The target was ribosomal protein S18-alanine N-acetyltransferase from Rhodospirillales.

Target sequence: MSDETLTIRPVDGFDIPVLTALHAACFTAPWDQPWTQRSFAEVLQMPGAGACIAALGPEPVGFALARVVADEAELLLIGIHPEHRRAGYGRMLLDHMFKALRVAGAARLFLEVAENNPAATAFYRAAGFEPVGRRAKYYQGEDALVLAKALRAGIAETSK

Starting minibinder sequence: MRVELSDRQREIGRKIYEYLEERYGEEDEVDYIESDDMIFIFIRDILVQIKGEGSEERVRAQVSRGEEYREMNNVSAEDIIEVLRRFLER

The predicted pose of the binder on its target:
């Protein structure tokens, strides 16, 4: 495998096959819900939705999907293909998303993470997310922690 | 900026959907999603995507199965159906 630089590009609906394949590879835990091509199509058509793909040369190796409504954003999915997981790639993708969401006008970014996923929680906390709540998942899953991060898009972080 | 689908471009999507329903609908579920700027048609593990362009009578389209895809520019319903048939036969 080459040591090529990770590149990140925005996606549109034509990338749904790539997104679906990456999702299937990334989200194999018992609490993960499979996203179908239809699920991706529906979400990507929602107002404020956006996604990106991380690649090594021609090989897609990761993705992220978010939605902005007014000045708040939600990170819906982020993943790096298991064969390409390294300490830096997930953070590079997440930092890319911070920039894109700031440009889109988001002042805060929220996400949910399974309570019993300490690696993901540590990853997000290192990126400046803090716990702000919890959602009960009575249906087939574990509780989710709700984490939030203030974004800085040339606007004072404390304005919200 | 996103370009809304024209009525004529939406007709391209409907023609493909009707073709698939008539030929495959008894054995395969065919799903259709339409938004302001894109149409998605699903059959088996195949996805057809249609995107508006500056032309009111032609579209950009993609037919895909998993990671295999064929992107088409400036095409009609018949062009898309021809490619789609190859995916369905393979």

All structures and binding outcomes described here were computational predictions, not measurements.

Trial 1 introduced I33V + Q62R into the starting design, the initial incumbent, and predicted affinity was lower. On binder strand 1, I33 had packed against target R38, while Q62 on strand 4 had rested on target F14 and hydrogen-bonded to its backbone. The variant could not be placed reliably on the target. The longer arginine may have been unable to reproduce that bond, although the mutations were not separated.

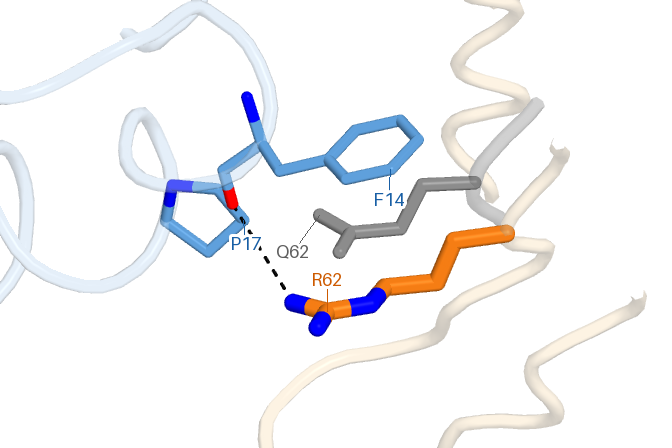
Q62R near target F14 and P17, with the old side chain in gray, the new one in orange and target residues in blue. Throughout, dashed lines are the polar contacts of just the one model drawn; the text counts only contacts that most of the models share.

In trial 2, K51H + A61V was strongly disfavored by the calculation. Binder K51, on strand 3, had formed a salt bridge with target loop residue D12 and packed on target F14, which binder A61 only grazed. No dependable complex emerged. Histidine is shorter than lysine and mostly uncharged, so it would be a poor partner for the aspartate.

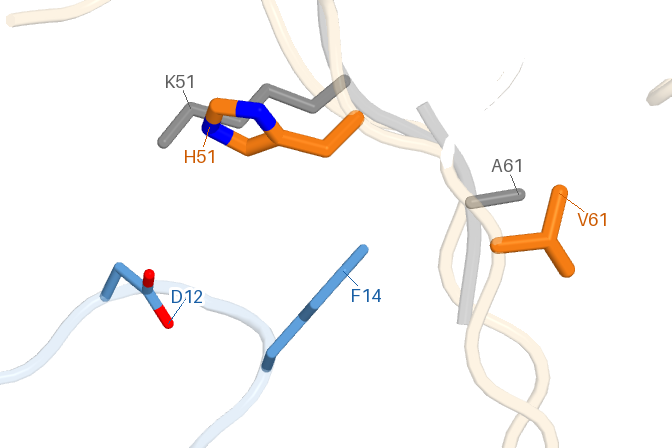
K51H + A61V with target D12 and F14.

Trial 3 tested F40Y + F42A, which was predicted to impair binding severely. These strand 2 phenylalanines had covered a helical patch of the target, F40 against I16, A41 and Q45, and F42 against Q37 and R38. The variant's placement was uncertain. Removing the ring at position 42 plausibly cost much of that packing, but the added hydroxyl at 40 could not be judged separately.

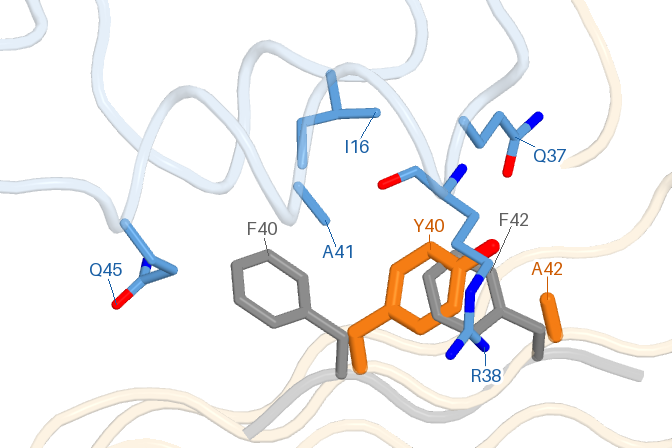
F40Y + F42A with target I16, Q37, R38, A41 and Q45.

With D31W + Q62L in trial 4, predicted affinity fell. Binder D31, on strand 1, had formed a salt bridge with target R38. Tryptophan lacks the charge for this, and leucine lacks the amide through which binder Q62 bonded to the backbone of target F14. Either loss might explain why no reliable binding mode was found.

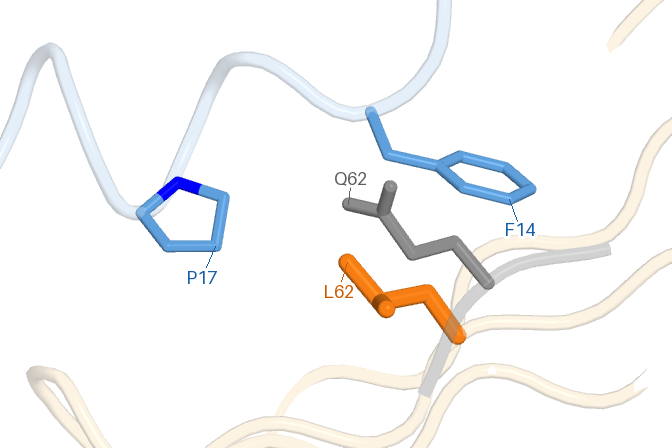
Q62L with target F14 and P17.

Trial 5 introduced S6L + I33S, and predicted affinity was much higher. Binder loop position 6 made no persistent target contact before or after. Position 33 exchanged packing on target R38 for a hydrogen bond to target Q45, whose bond to binder S35 disappeared. Binder S64 and the backbone of G66 gained hydrogen bonds to target Q37, and binder M38 reached target F14. Packing of binder F40 on target I16 and binder E71 on target F14 was lost. The small, polar serine may have allowed a better seating, although an effect of S6L was not excluded. This variant became the incumbent.

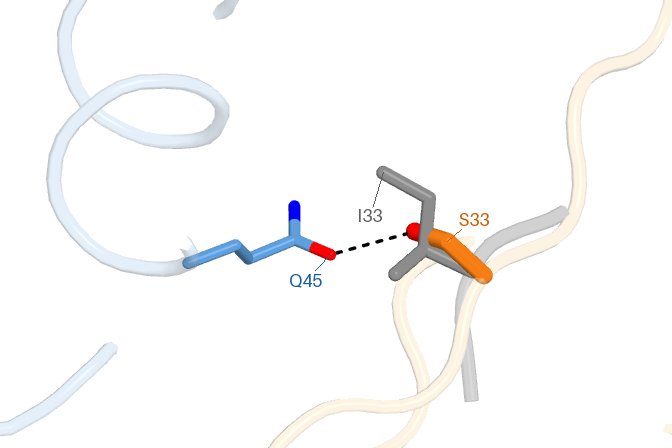
I33S with target Q45, showing the old binder superposed on the new pose.

In trial 6, F42N + Y69F was predicted to impair binding greatly. Binder F42 had packed on target Q37, R38 and A41, whereas asparagine reached only R38. Position 69, on binder strand 5, stayed against target P17. The contacts pointed to the lost ring at 42 as the likelier cause, since a short amide covers little nonpolar surface.

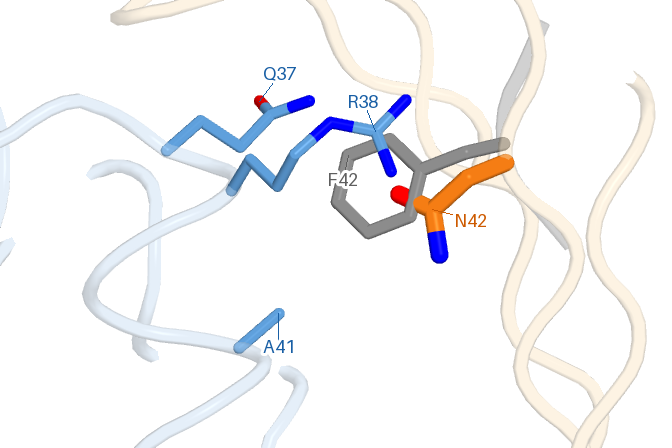
F42N with target Q37, R38 and A41.

Trial 7, F40Y + R60I, left predicted affinity about the same. Binder Y40 kept the packing on target A41 and Q45, and I60 on strand 4 touched target F14 as the arginine had. Binder E71 regained target F14, while binder S35 left target Q45. The apparent tolerance of tyrosine suggested that F42A had been the main liability in trial 3. The incumbent was retained.

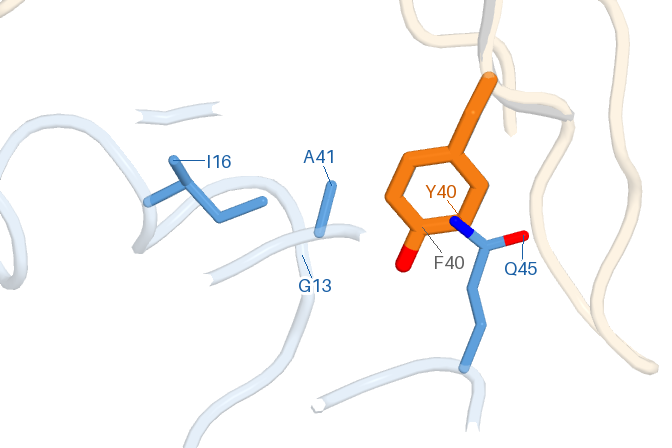
F40Y with target G13, I16, A41 and Q45.

The calculation strongly disfavored D31K + Y69D in trial 8. Binder K31 put a positive charge beside target R38 in place of the salt bridge. Binder D69 still touched target P17, but offered a carboxylate where a ring had lain against the nonpolar proline. Binder M38 also lost target G13, and binder G66 its bond to target Q37. Charge repulsion and poorer packing could both have contributed.

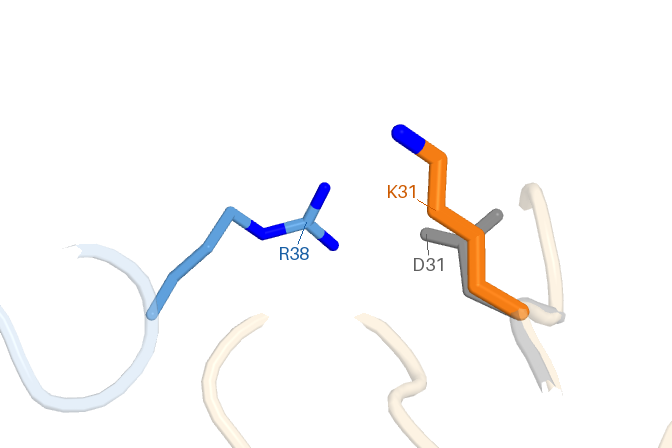
D31K with target R38.

For F42Q + Q49W in trial 9, predicted affinity was far lower. Binder Q49, on strand 3, had packed on target G13 and F14 and bonded to the G13 backbone. The variant had no trustworthy pose. Tryptophan may have been too bulky so close to the target helix, and glutamine at binder position 42 again removed the ring that covered target Q37, R38 and A41.

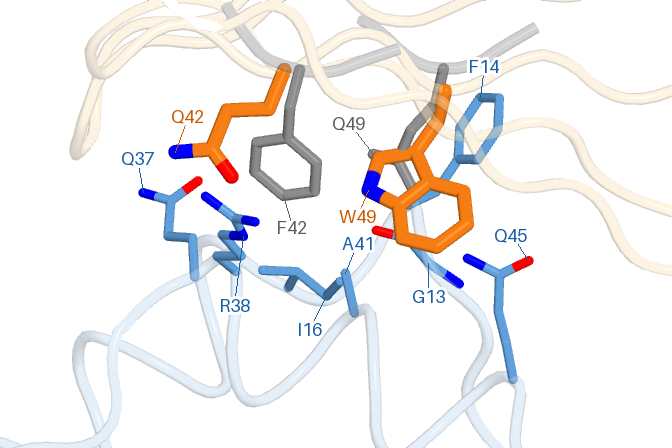
F42Q + Q49W with target G13, F14, I16, Q37, R38, A41 and Q45.

Trial 10 combined Q62R + E67K and was predicted to impair binding substantially. Binder loop residue E67 had packed on target A21, and binder Q62 had bonded to the target F14 backbone. As in trial 1, the arginine variant could not be positioned with confidence. This cast suspicion on Q62R without clearing the charge reversal at 67.

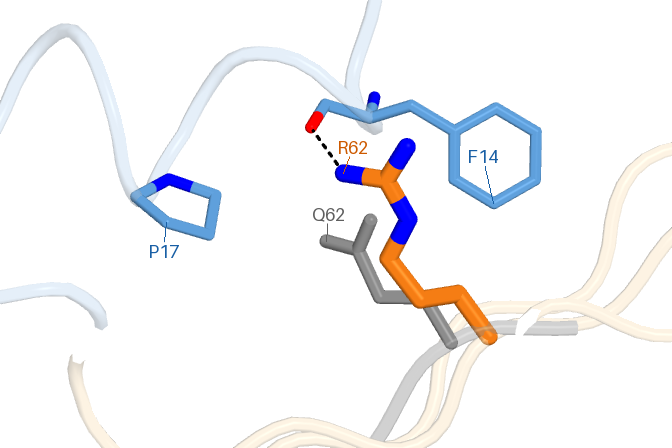
Q62R with target F14 and P17.

In trial 11, Q62F + G66N was heavily disfavored by the calculation. The bound arrangement was again unresolved. Phenylalanine cannot supply the side-chain hydrogen bond from binder position 62 to target F14. Replacing G66 may also have distorted the binder loop whose backbone bonded to target Q37.

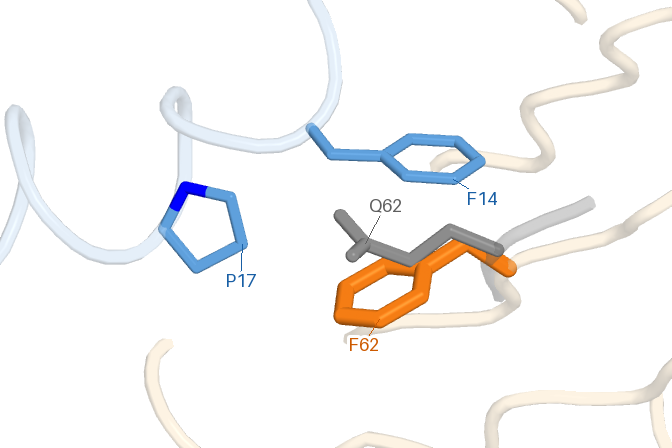
Q62F with target F14 and P17.

Predicted affinity dropped sharply with R65W + G66W in trial 12. Binder position 65, on strand 4, remained at the fringe of target Q37. Binder W66 kept the backbone bond to that residue and added packing on target T20, so the contacts did not explain the result. Strain in a loop suited to flexible glycine was one possibility.

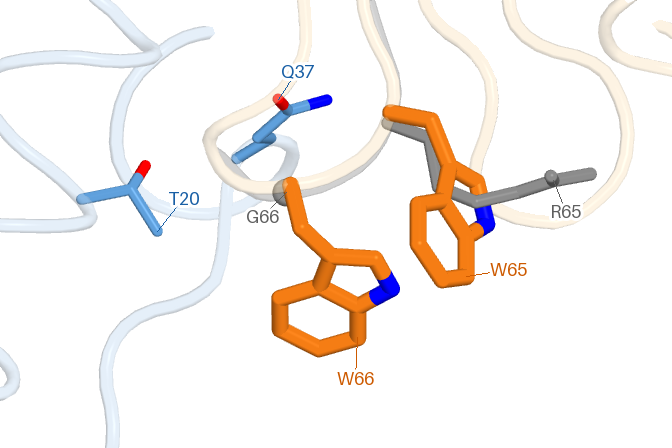
R65W + G66W with target T20 and Q37.

Trial 13 tested Q49V + Y69F, which was predicted to improve binding. Binder V49 gave up the hydrogen bond to target G13 but still packed on G13 and F14, and binder F69 stayed on target P17. New packing joined binder M38 to target D12, binder F40 to target G13, and binder Q62 to target P17. A compact, nonpolar valine may have let the sheet settle closer to the helix, though neither mutation was tested alone. Both were carried into the new incumbent.

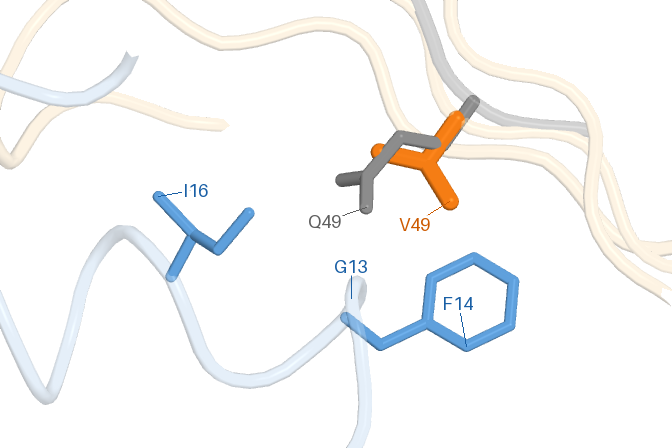
Q49V with target G13, F14 and I16.

In trial 14, E71R + N74A made no appreciable difference to predicted affinity. On binder strand 5, E71 had scarcely reached target F14, whereas R71 packed on it and bonded to its backbone. Position 74 stayed off the interface. The backbones of binder D45 and S64 gained bonds to target Q37, but binder G66 lost its own, and binder Q62 left target P17. Gains and losses may have cancelled, and the incumbent stood.

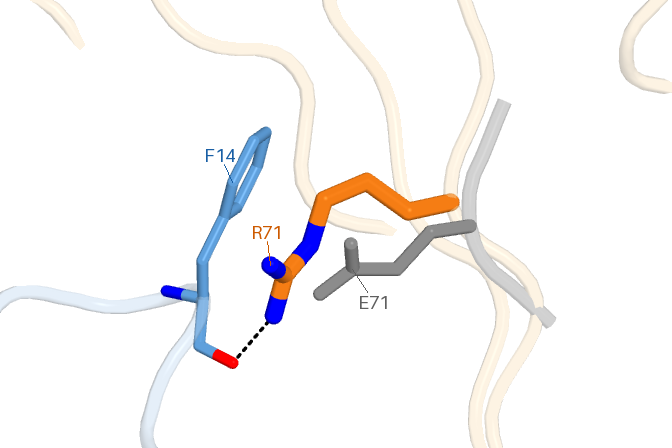
E71R with target F14.

Trial 15, F40Q + S55A, was disfavored by the calculation. Binder Q40 kept target A41 and Q45 but no longer reached G13, and binder loop position 55 had no lasting target contact in either form. Binder M38 lost target D12 and F14, while binder L47 gained target Q37 and binder K51 added packing on D12. Loss of the broad ring at 40 was the more likely cause.

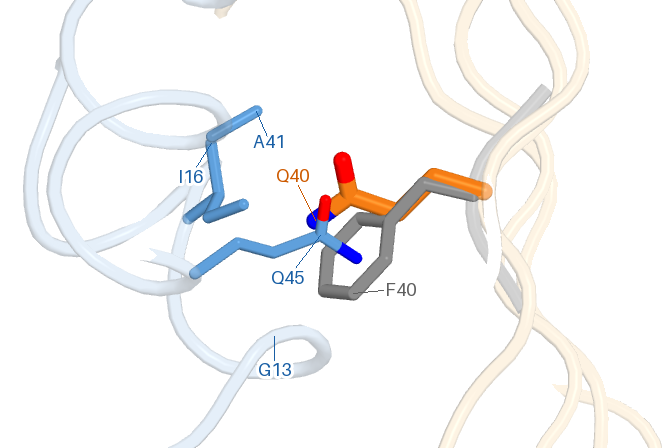
F40Q with target G13, I16, A41 and Q45.

With F40Q + E71R in trial 16, predicted affinity was lower. Binder Q40 bonded to the backbone of target A41 but lost target G13, and binder R71 engaged target F14 as before. Binder S35, M38 and Q62 lost packing on target Q45, F14 and P17, respectively. Because E71R had been part of a neutral pair in trial 14, the decline probably came from F40Q.

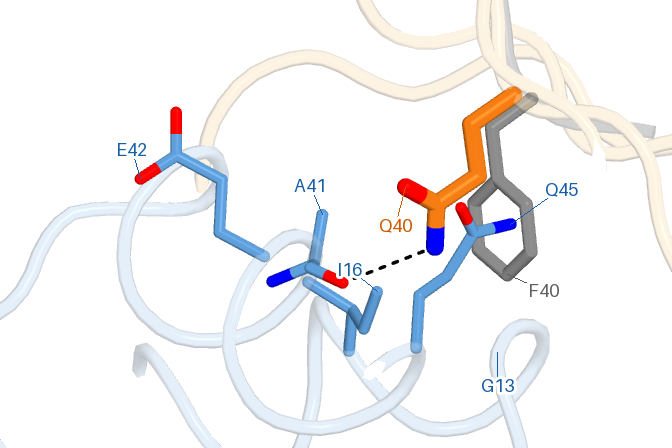
F40Q with target G13, I16, A41, E42 and Q45.

Trial 17 paired F40Q + R44G and was predicted to impair binding. Binder loop position 44 remained marginal to target R38. Binder Q40 now hydrogen-bonded to target Q45, yet again missed target G13. The recurring decline with different partner mutations suggested that new hydrogen bonds did not compensate for aromatic packing here.

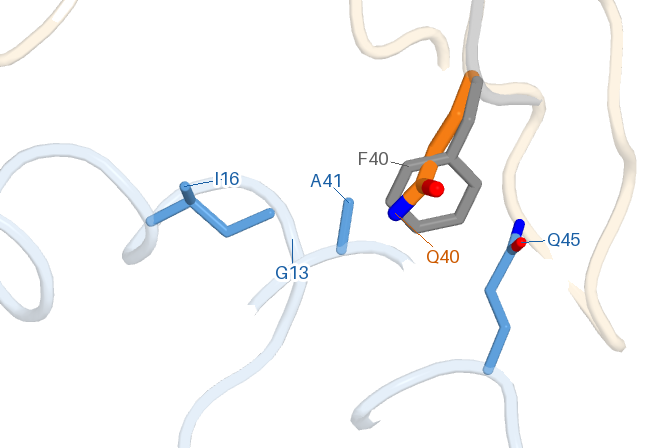
F40Q with target G13, I16, A41 and Q45.

The best design overall was that of trial 13, carrying S6L + I33S + Q49V + Y69F. Its interface was modelled with confidence, and its predicted affinity was much higher than that of the starting design.

Final sequence: MRVELLDRQREIGRKIYEYLEERYGEEDEVDYSESDDMIFIFIRDILVVIKGEGSEERVRAQVSRGEEFREMNNVSAEDIIEVLRRFLER

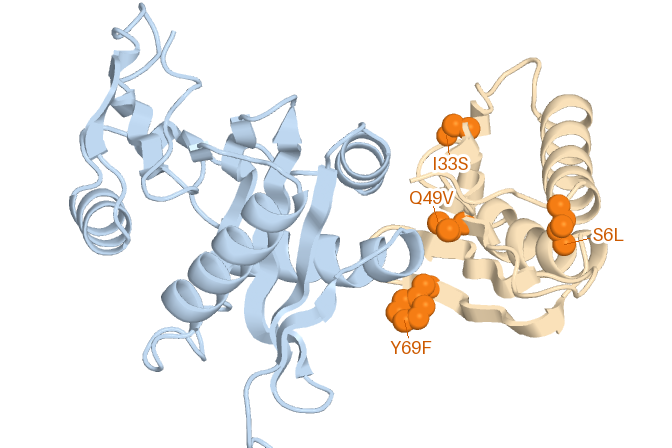
The final complex, with the target in pale blue, the binder in pale orange and side chains that differ from the start as orange spheres.

Taken together, the predictions favored a binder sheet laid across the target's helices, with aromatic side chains at binder position 40, against target G13, A41 and Q45, and at 42, against target Q37, R38 and A41. Tyrosine appeared acceptable at 40. Around target G13 and F14, the favored design used methionine at binder position 38 and a compact valine at 49, with L47 on target I16 and F69 on target P17. Its polar anchors were binder D31 and K51, opposite the charges of target R38 and D12, a small hydrogen-bonding serine at 33 facing target Q45, and glutamine at 62 for the target F14 backbone. Binder S64 and the G66 backbone held target Q37.

Because mutations came in pairs, these individual preferences remained inferences. The predictions argued against nonaromatic residues at binder positions 40 and 42, removing or reversing the charges at 31 and 51, bulk at 49, an acid at 69, and replacing Q62 or G66. Added contacts did not by themselves raise predicted affinity.